Substitutions in an antibody Fv against a CYTH domain-containing protein

The antibody covers a surface of its target, a CYTH domain-containing protein, made of short strands and the loops and helices around them. Charged side chains mingle there with hydrophobic ones and exposed backbone.

The target sequence is: MKFKLNLAERLTLLNLIPKENNFSTLRIIRKFTKELGISDGEYKEFDIVQEGEKITWNVERGLKEKEFEIGEVANQLIVTALEKLDTDKKLEQVHFTIYEKFVKTEKE

The starting Fv is: VH: EVHLVESGGGLVQPGRSLRLSCAASGFTSSHYTSHWVRQAPGKGLEWVSDISGSGIYIGYADSVKGRFTVSRDNAKNSLYLQMNSLRGEDTAIYYCAKSSAELKRRGITVEYVWGQGTTVTVSS VL: DIQMTQSPILLSASVGDRVTITCRASQSVSNSLNWYQQRTNGSPRLLIYAASDLASGVPSRFSGSGSGTDFTLTINSLQPDDEADYYCQQVDPDSPRTFGAGTRLEIK

Backbone model:
Amino acid sequence: MKFKLNLAERLTLLNLIPKENNFSTLRIIRKFTKELGISDGEYKEFDIVQEGEKITWNVERGLKEKEFEIGEVANQLIVTALEKLDTDKKLEQVHFTIYEKFVKTEKE
Amino acid sequence: EVHLVESGGGLVQPGRSLRLSCAASGFTSSHYTSHWVRQAPGKGLEWVSDISGSGIYIGYADSVKGRFTVSRDNAKNSLYLQMNSLRGEDTAIYYCAKSSAELKRRGITVEYVWGQGTTVTVSS
Amino acid sequence: DIQMTQSPILLSASVGDRVTITCRASQSVSNSLNWYQQRTNGSPRLLIYAASDLASGVPSRFSGSGSGTDFTLTINSLQPDDEADYYCQQVDPDSPRTFGAGTRLEIK
Repeated sequence: MKFKLNLAERLTLLNLIPKENNFSTLRIIRKFTKELGISDGEYKEFDIVQEGEKITWNVERGLKEKEFEIGEVANQLIVTALEKLDTDKKLEQVHFTIYEKFVKTEKE
Repeated sequence: EVHLVESGGGLVQPGRSLRLSCAASGFTSSHYTSHWVRQAPGKGLEWVSDISGSGIYIGYADSVKGRFTVSRDNAKNSLYLQMNSLRGEDTAIYYCAKSSAELKRRGITVEYVWGQGTTVTVSS
Repeated sequence: DIQMTQSPILLSASVGDRVTITCRASQSVSNSLNWYQQRTNGSPRLLIYAASDLASGVPSRFSGSGSGTDFTLTINSLQPDDEADYYCQQVDPDSPRTFGAGTRLEIK
């Protein structure tokens, strides 16, 4: 499945994906995390500055979307994580667009 | 708390030059993108120029390209707009602004800070 | 350049009303669209970024919607302090960042 994601959505997904699973699933998560992760060239492109755990970037450039292929297993992990946040009443505004892209279908 | 103060505006004749400055206080980070936006009397907002935190990405409106130059001095936390070959249509209030997006554990924050503006009047 | 057509130019409404302001781009800008408020004799203030994301400190009665070419700013339950000029701006980093012509909102 193909998704168009901006920088904030990519970073939010990277924070959302579980860190613990069986070996076969962790292999898929590792590949997905590498593909979704920020490349060295993208640090320059987005004007990213990292200070410890704080990451900042150029607002306008960060809104530009890139296309990513997301496999069925990774997609299900994302959907499950988002649905758990919803069930637990822990969804935040940062999750809104990825919830719409991954959990909800397009609306009329 | 971030504060931006523009300076260098004034009354000048057509064809002359001015240099605007924007001084930032309350932060010293080089990660902010800096913007110049102007507003002619009784008119709407018009984007003039921006410059990325690194200085690599610079943009200009077609109306000022070739006449205006944006620059930054991160050590002085300052932004500049050199305006050459001024015209009557350059008459406006000039605002500086700074923007940055940040990812925190609780979410994304976007900062967009504006100065109060400095007035440029180009008149014979 | 991407032209931004904003309507209406002038809007008059009462405290408590729900109002909408629209902005149309001459070509797709995806969600790279900001909304600003400017009170009389004041500097601009960011209300909405990424078409629908509320800026910090902005009341939830403000909302943005749309993507591509058609965008809407909605103000629910108008307050006296909402009397201002409102501007959209497309912020595609590959083109000049163009503003709409503005909408003046007057409160009766």

All structures and binding changes here come from computation, not from laboratory measurement. Numbering runs sequentially along each chain. Antibody residues are marked VH or VL, and unmarked residues belong to the target. Each round modifies the best design so far, called the template.

The first round makes VH p.Thr33Tyr/p.Ser54Arg, replacing residues that hydrogen-bond to Asn58 and Asp47, respectively. The binder bearing this pair is predicted to perform like the template, which stays. VH Tyr33 trades the hydrogen bond for packing on Asn58, while VH Arg54 forms a salt bridge with Asp47 and a hydrogen bond to the Ile48 backbone. Gains and losses may cancel.

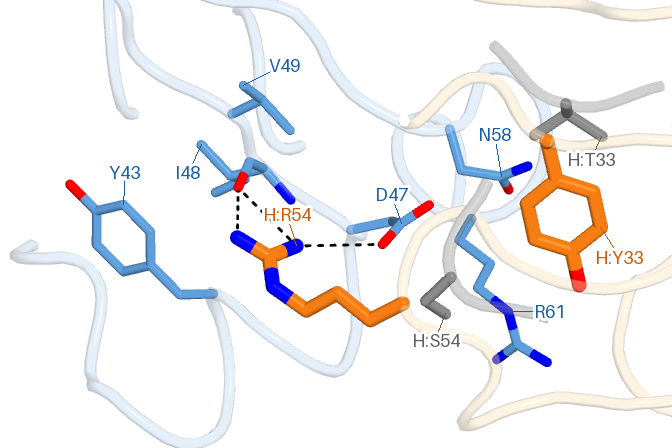
VH p.Thr33Tyr/p.Ser54Arg near target Asp47, Ile48 and Asn58, with old side chains gray, new ones orange and target residues blue. Only one of the repeated predictions is pictured each time, with dashes for its possible hydrogen bonds; some don't hold up in repeat predictions, and the text doesn't count them.

Next comes VH p.Ser99Ile/p.Glu102Leu in CDR-H3, where the serine grazes Val59 and Glu60 and the glutamate lies against Lys54 and Thr56. This variant is expected to bind more weakly than the template and is dropped. VH Ile99 packs against Val59, and VH Leu102 keeps its predecessor's partners. VH Asp50 now sits near Glu60, so repulsion between the acids may contribute.

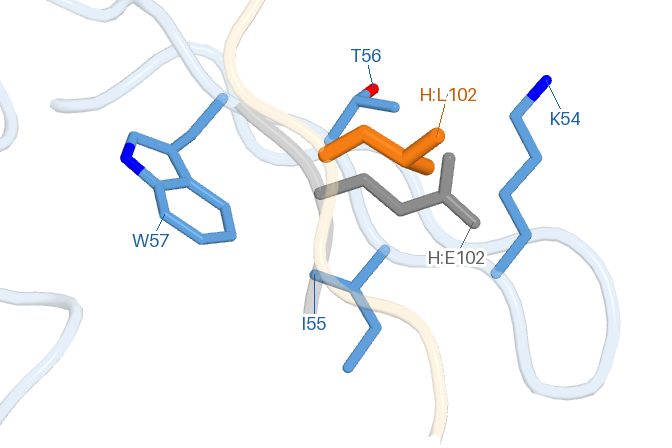
VH p.Glu102Leu beside target Lys54 through Trp57.

VL p.Val91Thr changes a CDR-L3 valine resting on Glu60. In the model, the target associates with this variant about as readily as with the template, which is retained. The similarly sized threonine only brushes Glu60, suggesting that this packing matters little.

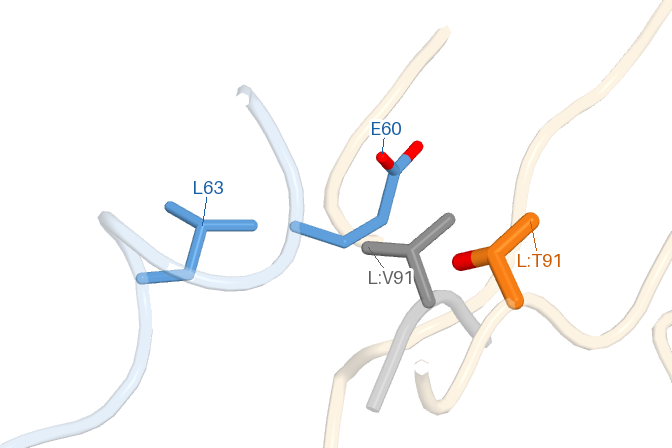
VL p.Val91Thr with target Glu60 and Leu63.

VH p.Ser29Asn alters a CDR-H1 residue with no consistent target contact. Predicted binding is essentially unchanged, and the template stays. The asparagine skims Glu51, Lys54 and Thr56, while VH Thr28 gains a hydrogen bond to Lys54 and VH His31 leaves Thr56. These peripheral shifts seem to have little net effect.

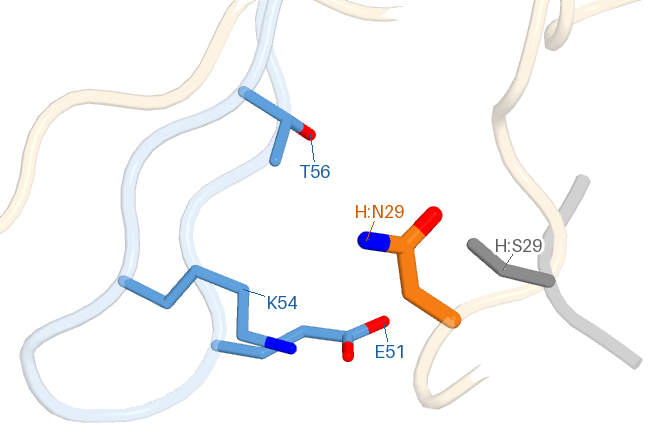
VH p.Ser29Asn near target Glu51, Lys54 and Thr56.

VH p.Ser54Arg/p.Ser99Val/p.Val110Met replaces a serine bonded to Asp47, a serine grazing Val59 and Glu60, and a valine packed against Val59. As a result, predicted affinity is lost, and the set is discarded. The arginine lies along Asp47 and Val49, and both other new residues meet Val59, but VH Ala101 loses its own contact there. Crowding around Val59 is a plausible cause.

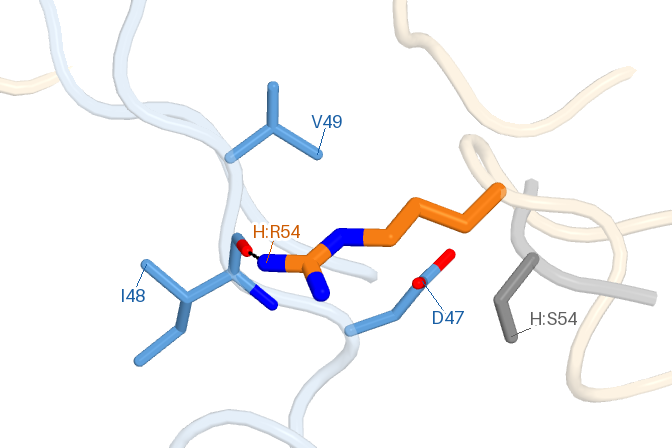
VH p.Ser54Arg with target Asp47, Ile48 and Val49.

VH p.Ser100Arg enlarges a CDR-H3 residue in faint contact with Thr56, Trp57 and Val59. The binder bearing it is predicted to outperform the template and takes its place. The arginine packs against Thr56, which VH His31 releases. Its long side chain probably covers that surface well enough to outweigh the nearby positive charge of Lys54.

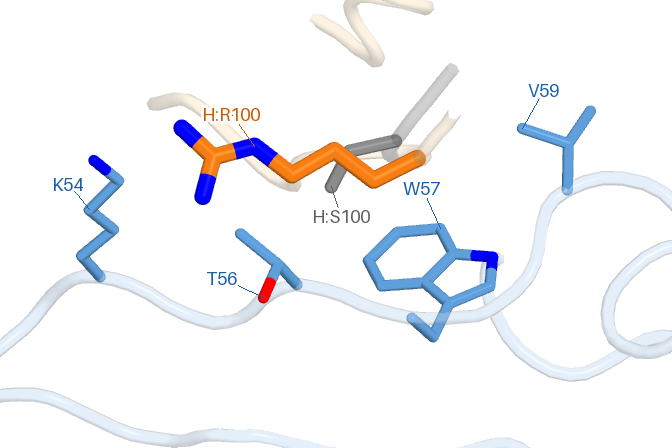
VH p.Ser100Arg among target Lys54, Thr56, Trp57 and Val59.

In VH p.Glu102Val/p.Arg106Gly, the outgoing glutamate rests on Lys54 and Thr56, and the outgoing arginine hardly reaches Glu92, Gln93 and Val94. The variant is expected to bind more strongly and becomes the template. VH Val102 keeps both contacts, VH Gly106 remains marginal, and VH Lys104 now meets Lys54. Valine's preference for extended backbone may suit the strand, or glycine may relax the loop; this round cannot separate the two.

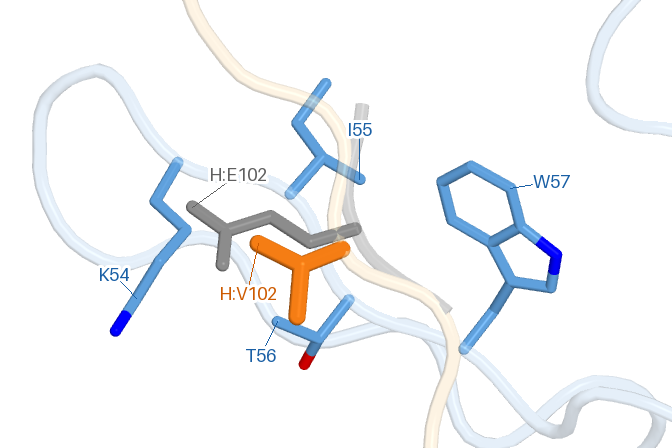
VH p.Glu102Val along target Lys54 through Trp57.

VH p.Ile56Arg replaces a CDR-H2 isoleucine leaning on Lys44. The modelled variant associates about as readily as the template and is not kept. Arginine also leans on Lys44, so this position apparently tolerates either a hydrophobic or a long charged side chain.

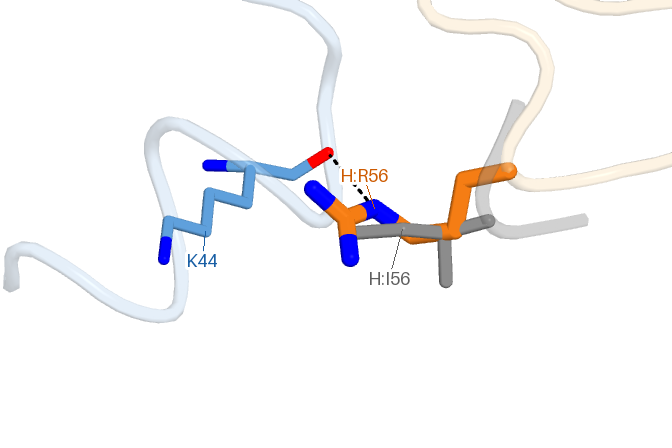
VH p.Ile56Arg beside target Lys44.

VH p.Ser99His/p.Val102Met changes the serine near Val59 and Glu60 and the valine on Lys54 and Thr56. Relative to the template, predicted binding deteriorates, so neither is retained. Histidine packs against both its neighbors and hydrogen-bonds to Glu60, while methionine preserves the valine's contacts. Glu60 gains a salt bridge with VL Arg97 but also lies close to VH Asp50. Bulk at VH position 99 may cost more than the added bonds repay.

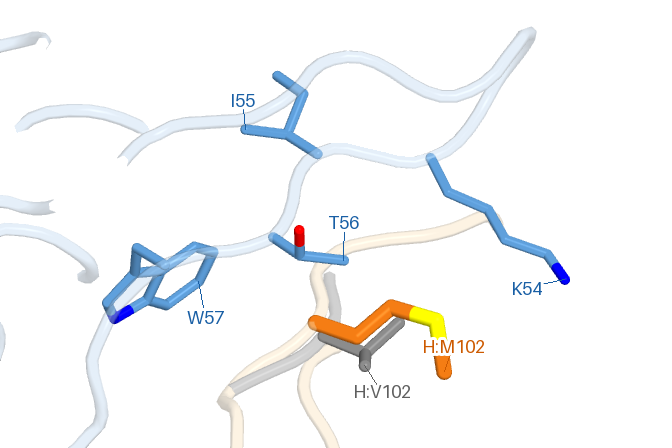
VH p.Val102Met next to target Lys54 through Trp57.

VH p.Arg100Gly/VL p.Pro93Val removes the arginine on Thr56 and a proline set against Glu60, Arg61 and Lys64. Computed affinity falls as a result, and the template stands. The valine keeps the proline's partners, but the glycine loses Thr56. That loss is a likely cause, although proline's rigidity could also matter.

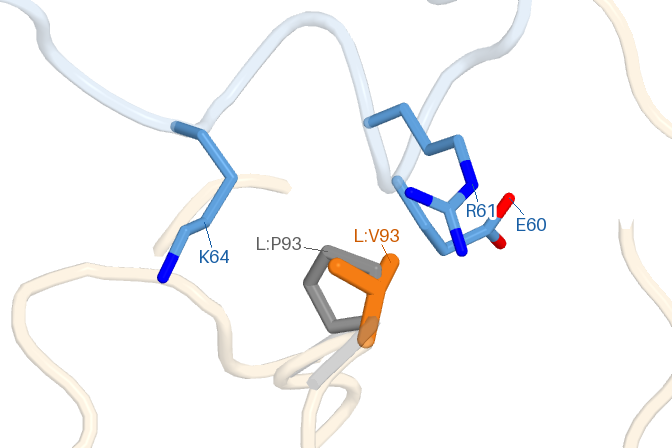
VL p.Pro93Val with target Glu60, Arg61 and Lys64.

VH p.Arg100Asp/p.Arg105His exchanges the same arginine on Thr56 and another that brushes Glu53 and Glu92. This binder is predicted to underperform the template and is set aside. The histidine hydrogen-bonds to Glu53, but the short aspartate scarcely reaches Thr56. Reach at VH position 100 may count for more than a charge complementary to Lys54, though neither substitution is isolated.

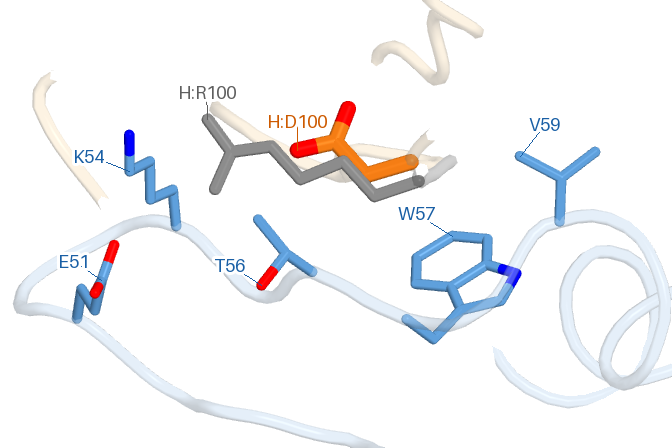
VH p.Arg100Asp near target Lys54, Thr56, Trp57 and Val59.

VH p.Ser52Arg/VH p.Ser54Asn/VL p.Val91Arg replaces a serine skimming Asp47 and Asn58, a serine bonded to Asp47 and the Lys44 backbone, and the valine on Glu60. The target is predicted to associate with this variant about as readily as with the template, which remains. VH Arg52 bonds to the Glu45 backbone, VH Asn54 keeps both partners, and VL Arg91 forms a salt bridge with Glu60. However, VH Arg52 approaches the like-charged Arg61, and VH Tyr57 loses Glu45 and Arg61, perhaps offsetting the gains.

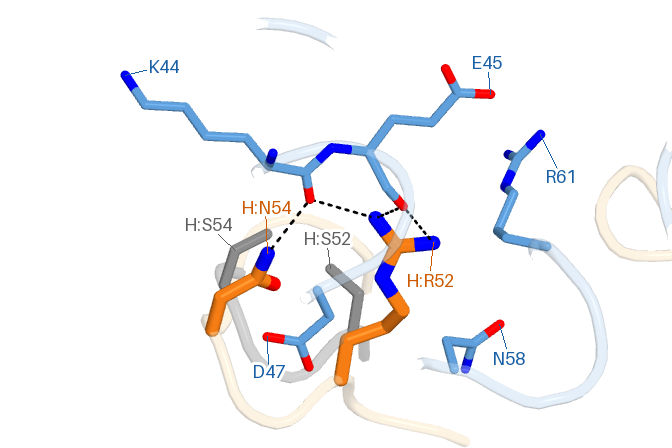
VH p.Ser52Arg/p.Ser54Asn among target Lys44, Glu45, Asp47, Asn58 and Arg61.

VH p.Gly53Ala/VH p.Lys104Leu/VL p.Val91Thr alters a glycine whose backbone bonds to Asp47, a lysine against Lys54, and the valine on Glu60. The variant is expected to show stronger binding, and all three substitutions enter the template. Alanine adds packing on Asp47, and leucine covers Glu53 and Lys54 without bringing a positive charge. VH Gly106 gains a backbone hydrogen bond with Val94, although VH Ser54 loses its backbone bond to Asp47 and VH Ile108 leaves Trp57. The threonine was neutral alone earlier, so the VH pair probably supplies the benefit.

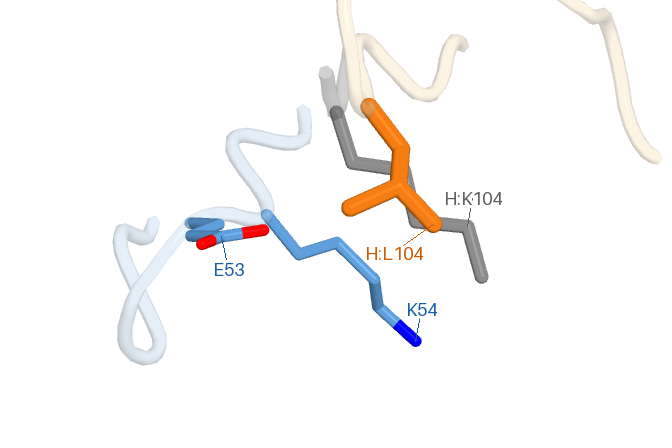
VH p.Lys104Leu beside target Glu53 and Lys54.

VH p.Thr28Ser trims a residue with no lasting target contact. Predicted binding stays about level, and the template is kept. The serine also lacks a steady partner, which probably explains the result.

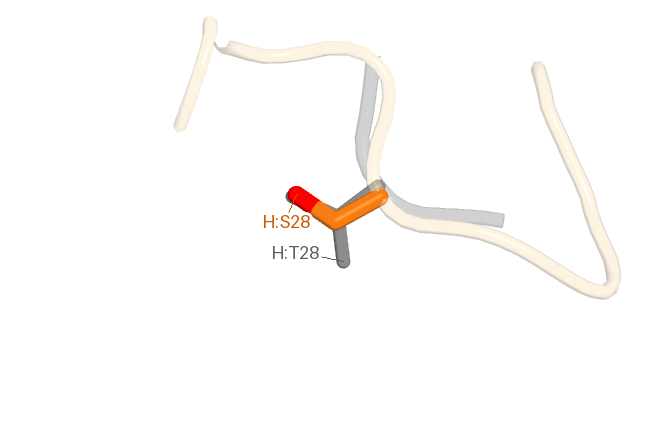
VH p.Thr28Ser, with no target residue close enough to draw.

VH p.Leu104Glu/VH p.Gly107Lys/VL p.Asp92Val replaces the leucine on Glu53 and Lys54, a glycine grazing Gln93 and Val94, and an aspartate salt-bridged to Lys64. Predicted affinity is neither clearly gained nor lost, so the template stays. The glutamate keeps only Lys54, the lysine remains marginal, and the valine has no steady contact. Salt bridges to Glu53 and Lys64 disappear, but VL Asp94 pairs with Arg61 and VH Ile108 regains Trp57, which may compensate.

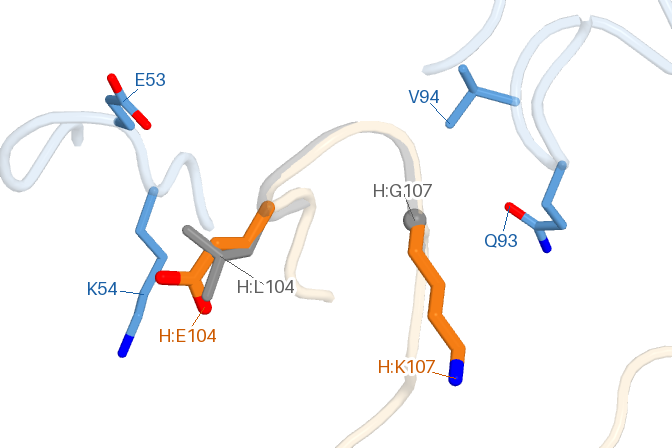
VH p.Leu104Glu/p.Gly107Lys with target Glu53, Lys54, Gln93 and Val94.

The best design therefore carries VH p.Gly53Ala/p.Ser100Arg/p.Glu102Val/p.Lys104Leu/p.Arg106Gly and VL p.Val91Thr. It is predicted to bind far better than the starting Fv, and its interface is modelled with confidence.

Its sequence is: VH: EVHLVESGGGLVQPGRSLRLSCAASGFTSSHYTSHWVRQAPGKGLEWVSDISASGIYIGYADSVKGRFTVSRDNAKNSLYLQMNSLRGEDTAIYYCAKSRAVLLRGGITVEYVWGQGTTVTVSS VL: DIQMTQSPILLSASVGDRVTITCRASQSVSNSLNWYQQRTNGSPRLLIYAASDLASGVPSRFSGSGSGTDFTLTINSLQPDDEADYYCQQTDPDSPRTFGAGTRLEIK

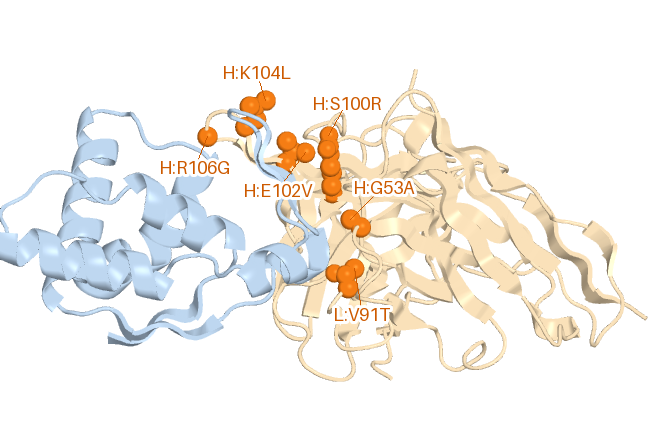
The final complex, with the target pale blue, the binder pale orange and side chains that differ from the start as orange spheres.

The predictions favor a binder whose CDR-H3 pairs with the target's backbone: VH Ala101 with Trp57, VH Leu103 with Ile55, and VH Gly106 with Val94. Around this core they favor a long side chain reaching Thr56 from VH position 100, where arginine is the only substitution to help on its own. VH Val102 and VH Leu104 over Lys54, the small VH Ala53 on Asp47 and the flexible VH Gly106 are supported only in combinations. VH Thr33 on Asn58, VH Tyr57 on Glu45 and Arg61, VH Val110 on Val59, and VL Pro93 with its acidic neighbors at Lys64 extend the interface.

The predictions disfavor shortening VH Arg100 or enlarging VH Ser99, though each was tried only alongside other substitutions. Designs with added salt bridges to Asp47 or Glu60 show no net predicted gain, so close fit along the strand appears more valuable than extra charge pairs.